# Shaping a minibinder against WaaO

The surface this binder covers on WaaO, a lipopolysaccharide glucosyltransferase from Enterobacteriaceae, is formed mainly by two helices, with neighboring strands and loops. The binder is a helical protein of 94 residues. All structures and binding outcomes here are computed predictions, not assay results.

Target sequence: MSAHYFNPQEMINKTIIFDERPAASVASSFHVSYGIDKNFLFGCGVSITSVLLHNNDVSFVFHVFIDAIPEADIQRLAQLAKSYRTCIQIHLVNCERLKALRRPKIGLLPCISVL

Starting binder: GRRDRVSDDEIDRAAEFILDLFGGGLSREQLKRFFREVRDAVEEVREESAKRSDRATRRAIIVAIKRFLQAFFSRDGSGVDFKEVVEEALEKIA

Predicted starting complex, target first:
């Protein structure tokens, strides 16, 4: 039984890493986290792109926490990382609270796990 | 170095890239409008925050982009003021 305190490392079943950063940038990266379900992957891609467009002078590691992700979307995130020379880590989690939420009108159901 | 303003061409290319890649739940024009609104607000925040540390300002901008996007995709984007979201984030960090 998990405590009230959330520990992301204890909830992660698998991590998939696409690290396209220049080697010199790795040590000084900012970390940005998203807690989502599969219906918010488009919005997540838009958000990552906006962050990169407006902060092109720094390096990022984007952490995507999601309970299940289609293989096609894994490859979409890989291509996003490659195109912008950034790092995207996909953390597969068991997020029971995500399944209790009703979907919004546009089909977005964010997971509110935060690092 | 001081960051240059993101051009309309960069916005158009980013919008086309994301729509091609993900297939999208927004029209091309809605996505371009979103990127332009974010650009204008970020530029204003950076000018207003010239005396604050770059790290604090960058964190506030990133938080605001995430929250603005979440609100935008939850509805038509009406009634959400990007500058107010950024100001709230800056107050919490500063």
């Amino acid at each position: 039984m998990s405590a009230h305190y959330f520990n992301p490392q204890e909830m992660i079943n698998k991590t998939i890493i696409f690290d396209e950063r220049p080697a010199a940038s790795v040590a000084s990266s900012f970390h940005v986290s998203y807690g989502i379900d599969k219906n918010f992957l488009f919005g997540c891609g838009v958000s990552i792109t906006s962050v990169l467009l407006h902060n092109n002078d720094v390096s990022f590691v984007f952490h995507v926490f999601i309970d299940a992700i289609p293989e096609a979307d894994i490859q979409r995130l890989a291509q996003l990382a490659k195109s912008y020379r950034t790092c995207i880590q996909i953390h597969l989690v068991n997020c029971e609270r995500l399944k209790a939420l009703r979907r919004p009108k546009i089909g977005l159901l964010p997971c509110i796990s935060v690092l | 170095g001081r960051r240059d303003r993101v051009s309309d061409d960069e916005i158009d290319r980013a919008a086309e890239f994301i729509l091609d890649l993900f297939g999208g739940g927004l029209s091309r024009e809605q996505l371009k409008r979103f990127f332009r609104e974010v650009r204008d607000a970020v530029e204003e925040v950076r000018e207003e925050s010239a005396k604050r540390s770059d790290r604090a300002t960058r964190r506030a901008i990133i938080v605001a982009i995430k929250r603005f996007l979440q609100a935008f995709f939850s509805r038509d984007g009406s009634g959400v003021d990007f500058k107010e979201v950024v100001e709230e984030a800056l107050e919490k960090i500063a």

Each trial makes substitutions in the parent, the best design so far. Residues belong to the binder unless labeled as the target's.

## Trial 1: Lys66→Asn + Gln70→Glu

In helix 3, Lys66 rests against target Val32 and hydrogen-bonds to the backbone of target Ser33, while Gln70 has no steady partner. The pair improves predicted affinity and becomes the parent.

Asn66 hydrogen-bonds to target Ser47, and Glu70 grazes target Lys105. A short polar side chain may suit the serine, and opposite charges may help, but their contributions cannot be separated.

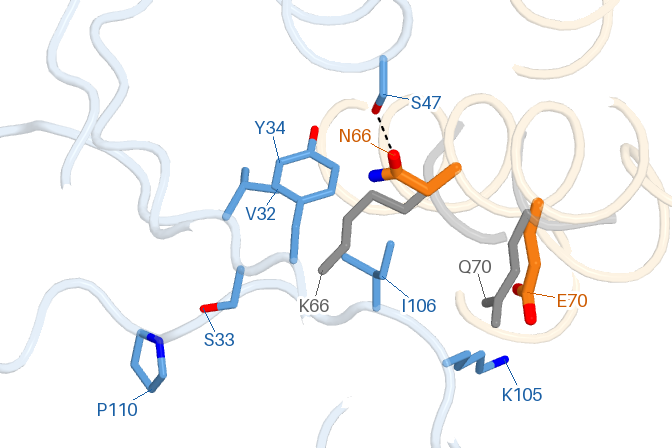
Lys66→Asn + Gln70→Glu near target Val32, Ser33, Ser47 and Lys105, with old side chains gray, new ones orange and target residues blue. Each close-up shows one of several predicted models, with close polar atoms joined by dashes; the discussion ignores those that don't recur across predictions.

## Trial 2: Phe35→Ala + Val42→Ala

In helix 2, Phe35 lies against target Val46, and Val42 against target His54. The mutant's predicted binding is diminished, so the parent stays.

Ala35 makes no steady contact and Ala42 hardly reaches the histidine. Lost nonpolar packing is the likely cost.

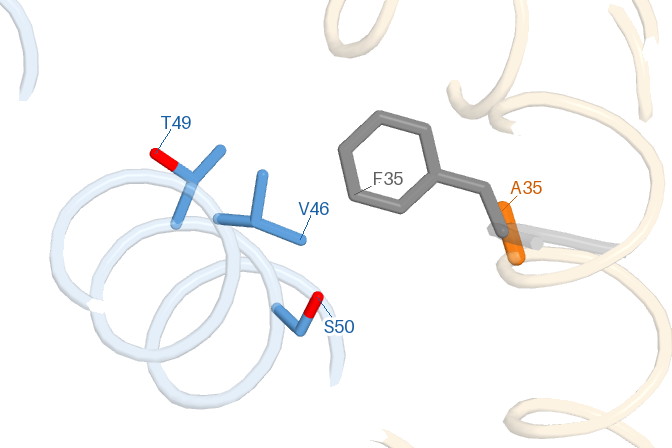
Phe35→Ala beside target Val46, Thr49 and Ser50.

## Trial 3: Leu31→Glu + Glu88→Lys

Leu31 in helix 2 contacts target Val46; Glu88 in helix 4 has no lasting target contact. Once both substitutions are in, expected affinity is far lower, and they are dropped.

No reliable binding arrangement emerges. A carboxylate against valine is the likelier problem, though the charge reversal could disturb the binder itself.

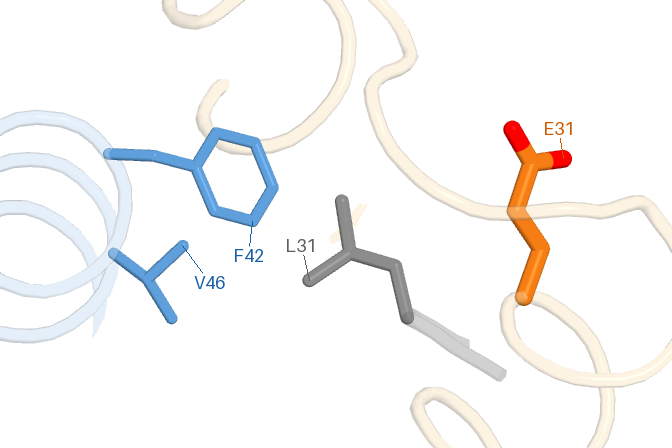
Leu31→Glu, overlaid on the parent's pose, near target Phe42 and Val46.

## Trial 4: Val38→Ala + Phe73→Met

Val38 in helix 2 brushes target Ser50 and His54, and Phe73 in helix 3 sits against target Phe42 and Gly43. This variant is predicted to bind better and becomes the parent.

Ala38 only skims the serine, and Met73 keeps the phenylalanine contact. Elsewhere, Arg2, Ala14 and Ile18 gain packing on target His54, Leu53 and Val46, respectively. Smaller or more flexible side chains may let the helices settle closer.

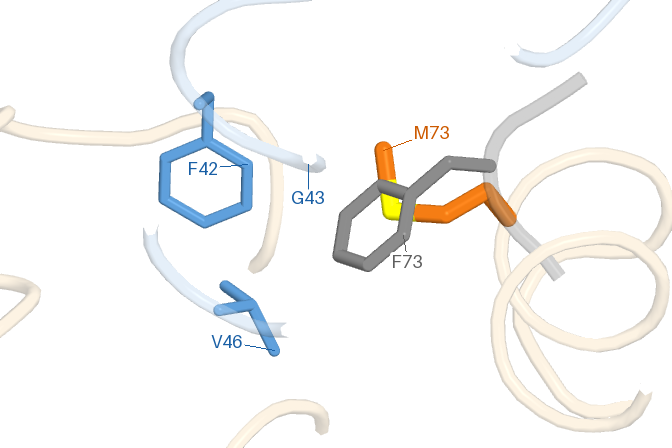
Phe73→Met beside target Phe42, Gly43 and Val46.

## Trial 5: Arg2→Val + Val42→Phe

Arg2, in the N-terminal loop, hydrogen-bonds to the backbone of target Leu53 and lies along target His54 and Asn56. Val42 also meets that histidine. The substitutions greatly weaken predicted affinity and are discarded.

Val2 only grazes target Asn56 and Asp57, while Phe42 contacts target His54 and Asn55. Valine's side chain cannot replace the arginine's hydrogen bond, and the new ring may crowd the site.

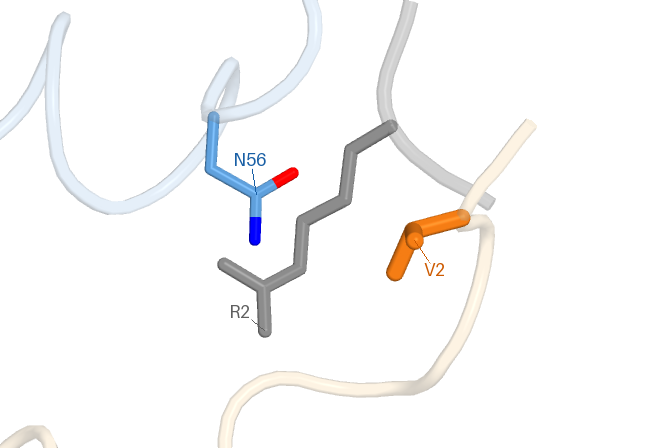
Arg2→Val near target Asn56, with the parent overlaid on the new pose.

## Trial 6: Arg2→Lys + Ile65→Pro

Arg2 holds the end of a target helix, and Ile65 in helix 3 covers target Ser50, Val51 and His54. Modelled binding is sharply diminished, and the parent stands.

Lys2 keeps the charge but finds no steady partner, and Pro65 scarcely reaches the serine. Proline probably also distorts helix 3, so lysine cannot be judged alone.

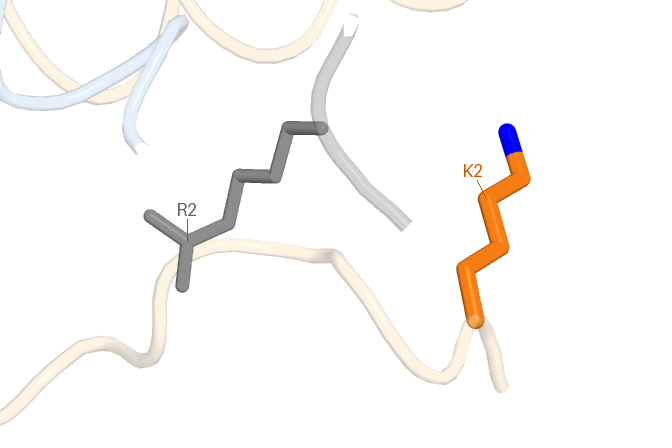
Arg2→Lys, with the parent overlaid on the new pose and no target residue close enough to draw.

## Trial 7: Ala14→Leu + Arg58→Glu

Ala14 in helix 1 touches target Leu53; Arg58 in helix 3 rests on target Phe30 and Val58. With both substitutions, predicted affinity is lower, so neither is kept.

Leu14 meets target Thr49 instead, and Phe35 loses some packing. Glu58 retains the old contacts but sits near target Asp57, where like charges probably repel.

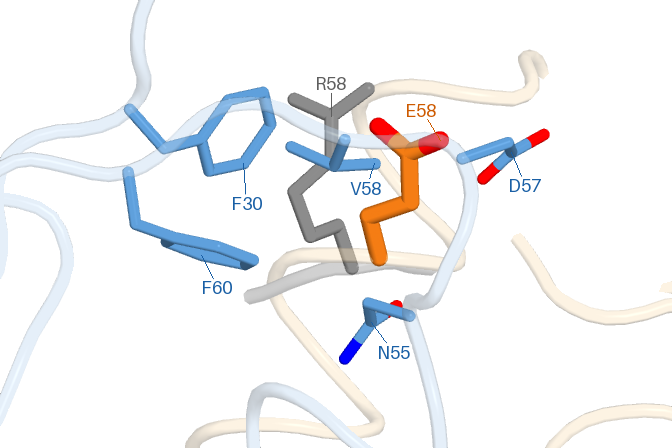
Arg58→Glu near target Phe30, Asp57 and Val58.

## Trial 8: Leu21→Ala + Glu70→Lys

Leu21 in helix 1 contacts target Arg76, Gln79 and Leu80, with a backbone hydrogen bond to the arginine. Glu70 now rests against target Lys105. The variant is predicted to bind much as before, leaving the parent in place.

Ala21 keeps the hydrogen bond and the glutamine contact, while Lys70 loses its partner. Phe22 picks up target Leu77 and Leu80, perhaps compensating. Neither original side chain looks essential.

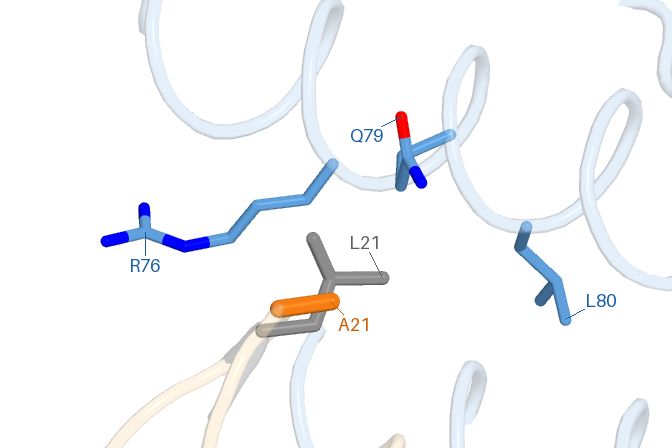
Leu21→Ala beside target Arg76, Gln79 and Leu80.

## Trial 9: Phe22→Glu + Ile62→Lys

Phe22 in helix 1 lies against target Phe42, Gly45 and Arg76. Ile62 in helix 3 contacts target Phe30, Val32 and Val51. The pair severely weakens predicted affinity and is set aside.

The binder shifts, Glu22 lands near the like-charged target Asp73, and Lys62 bonds to the backbone of target Ser113 and Leu115. These new interactions apparently cannot repay the loss of two hydrophobic anchors.

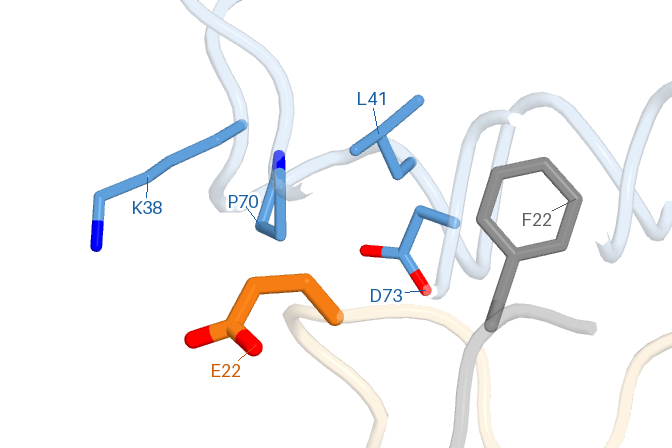
Phe22→Glu near target Lys38, Leu41 and Asp73, with the parent overlaid on the new pose.

## Trial 10: Ala14→Val + Phe22→Trp

Ala14 touches target Leu53, and Phe22 occupies the patch around target Gly45. The mutant's computed binding is roughly preserved, and the parent is retained.

Val14 adds target Thr49. Trp22 adds target Leu41, Leu77 and Leu80, and hydrogen-bonds to target Asp73. Leu21 and Phe35 each give up some packing, which may offset these gains.

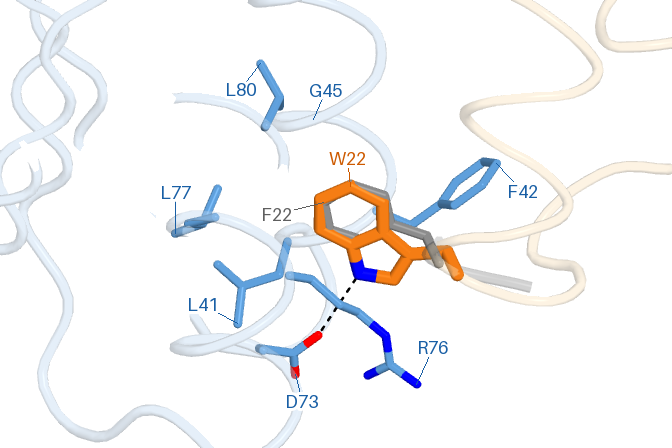
Phe22→Trp among target Leu41, Phe42, Asp73, Arg76, Leu77 and Leu80.

## Trial 11: Arg55→Lys + Asn66→Leu

In helix 3, Arg55 brushes target Phe30, and Asn66 hydrogen-bonds to target Ser47. Once both are replaced, expected affinity is lower, and the parent stays.

Neither new side chain makes steady contact, the binder moves, and Arg2 loses its hold. Leucine's inability to bond with the serine is a plausible cause.

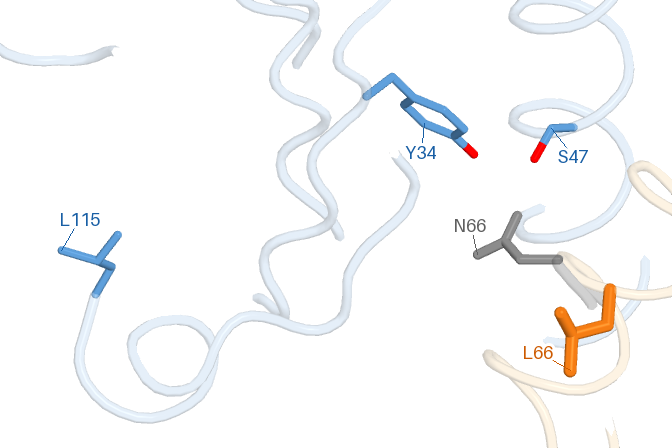
Asn66→Leu near target Tyr34, Ser47 and Leu115.

## Trial 12: Ala38→Ser + Arg55→Trp

Ala38 and Arg55 only skim target Ser50 and Phe30, respectively. For this variant, predicted binding is about the same, so it is not carried forward.

Ser38 has no steady contact, Trp55 settles against the phenylalanine, and Phe35 leaves target Val46. Both substituted positions seem peripheral.

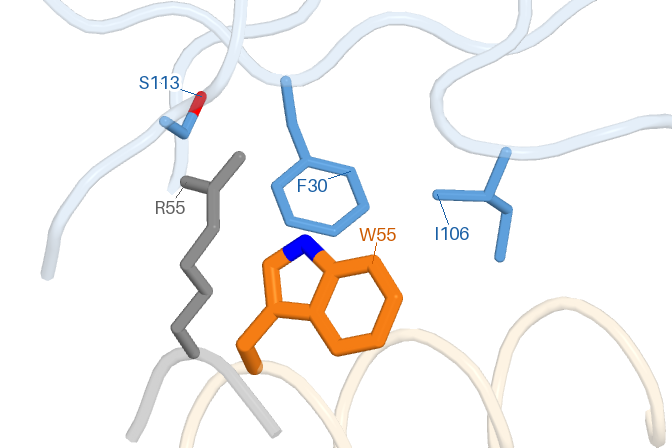
Arg55→Trp near target Phe30, Ile106 and Ser113.

## Trial 13: Arg2→Ala + Phe35→Arg

Arg2 binds around target Leu53, and Phe35 spans target Val46, Thr49, Ser50 and Leu53. The substitutions drastically weaken predicted affinity and are dropped.

The modelled complex has no dependable arrangement. Removing a hydrogen bond while putting a charge on a largely nonpolar helix face probably undermines both sites.

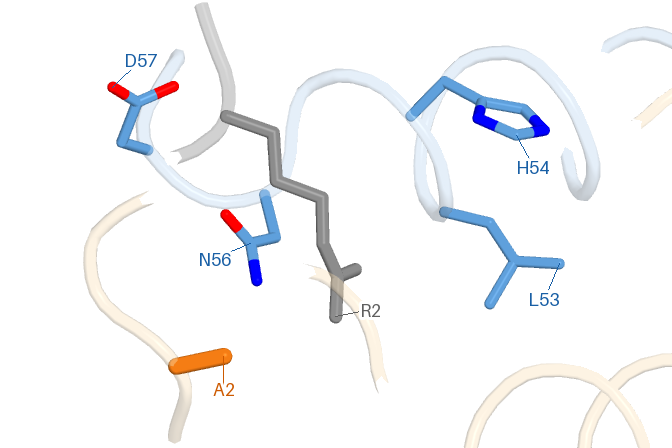
Arg2→Ala, overlaid on the parent's pose, near target Leu53, His54 and Asn56.

## Trial 14: Arg39→Tyr + Met73→Ile

Arg39 in helix 2 contacts target His54, and Met73 contacts target Phe42. Predicted binding is greatly diminished, and the parent holds.

Tyr39 still meets the histidine, but Ile73 only grazes target Gly43 and Leu108, and Arg2 disengages. Branched isoleucine may lack methionine's reach, or tyrosine may displace the N-terminal loop.

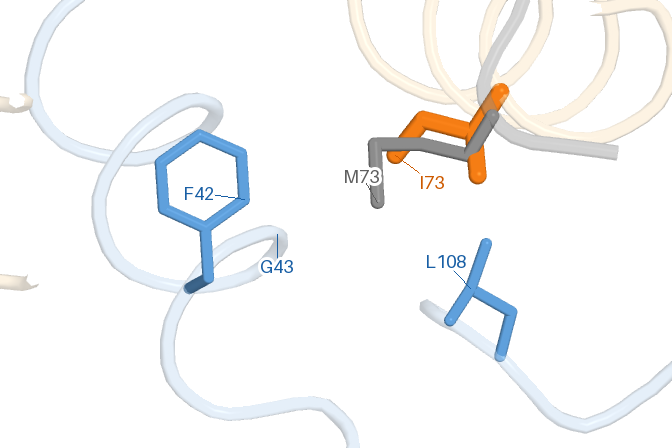
Met73→Ile near target Phe42, Gly43 and Leu108.

## Trial 15: Gly25→Gln + Leu69→Val

Gly25, in the loop after helix 1, brushes target Phe42. Leu69 in helix 3 covers target Gly43, Val46 and Ser47. With both substitutions, expected affinity is essentially unchanged, and the parent remains.

Gln25 gains packing on the phenylalanine, while Val69 keeps the glycine and serine but loses the valine. Gains and losses may cancel.

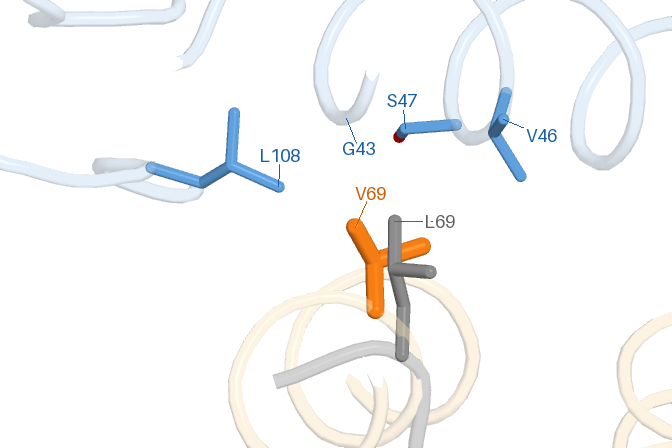
Leu69→Val beside target Gly43, Val46 and Ser47.

## Trial 16: Leu21→Trp + Val42→Asn

Leu21 lies on target Arg76, Gln79 and Leu80, and Val42 on target His54. This variant is predicted to bind worse and is discarded.

Trp21 makes the same contacts as the tolerated Ala21. Asn42 trades packing for a hydrogen bond to the histidine's backbone, and Arg2 loses its contacts. Suspicion therefore leans toward position 42, although tryptophan's bulk could contribute.

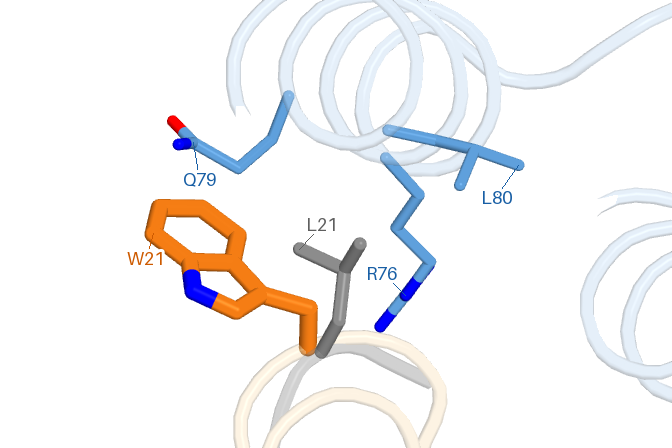
Leu21→Trp beside target Arg76, Gln79 and Leu80.

## Trial 17: Asn66→Ile + Ser74→Trp

Asn66 bonds to target Ser47, while Ser74, also in helix 3, has no steady partner. The pair strongly weakens predicted affinity and is not kept.

Ile66 contacts target Val51 and Cys111, Trp74 finds no lasting contact, and Arg2 again lets go. As with leucine, losing the serine hydrogen bond may matter, but the contacts do not explain the larger drop.

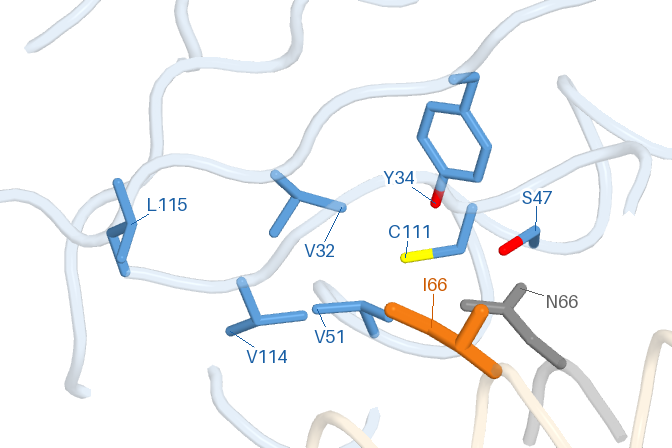
Asn66→Ile among target Val32, Ser47, Val51 and Cys111.

## What this target wants from a binder

The best design comes from trial 4 and carries Val38→Ala + Lys66→Asn + Gln70→Glu + Phe73→Met. It is predicted to bind far better than the start, with a confidently modelled interface.

Final binder: GRRDRVSDDEIDRAAEFILDLFGGGLSREQLKRFFREARDAVEEVREESAKRSDRATRRAIIVAINRFLEAFMSRDGSGVDFKEVVEEALEKIA

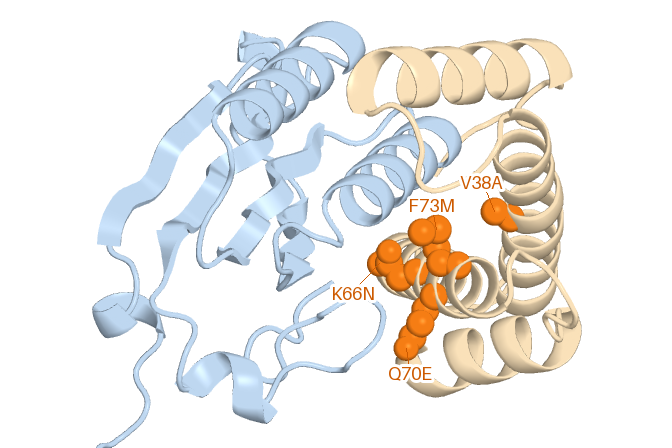
The final complex, with the target pale blue, the binder pale orange and side chains that differ from the start as orange spheres.

Substitutions came in pairs, so preferences at single positions are inferences. The predictions favor hydrophobic cover over the target helix running from Phe42 to His54: aromatics at 22 and 35, aliphatic side chains at 31, 42, 62 and 65, and flexible methionine at 73. Phe17 and Ile18 also contribute packing but were never varied.

The favored polar contacts are Asn66 with target Ser47, and Arg2 with the backbone of target Leu53. Every variant that replaces either fares worse in the predictions. Position 38 suits a small residue, while 21, 25, 55, 69 and 70 allow some change.

The predictions argue against charges on the hydrophobic patches, an acid near target Asp57 or Asp73, proline within helix 3, and changes that dislodge Arg2. Extra contacts from a larger side chain bring no predicted gain on their own.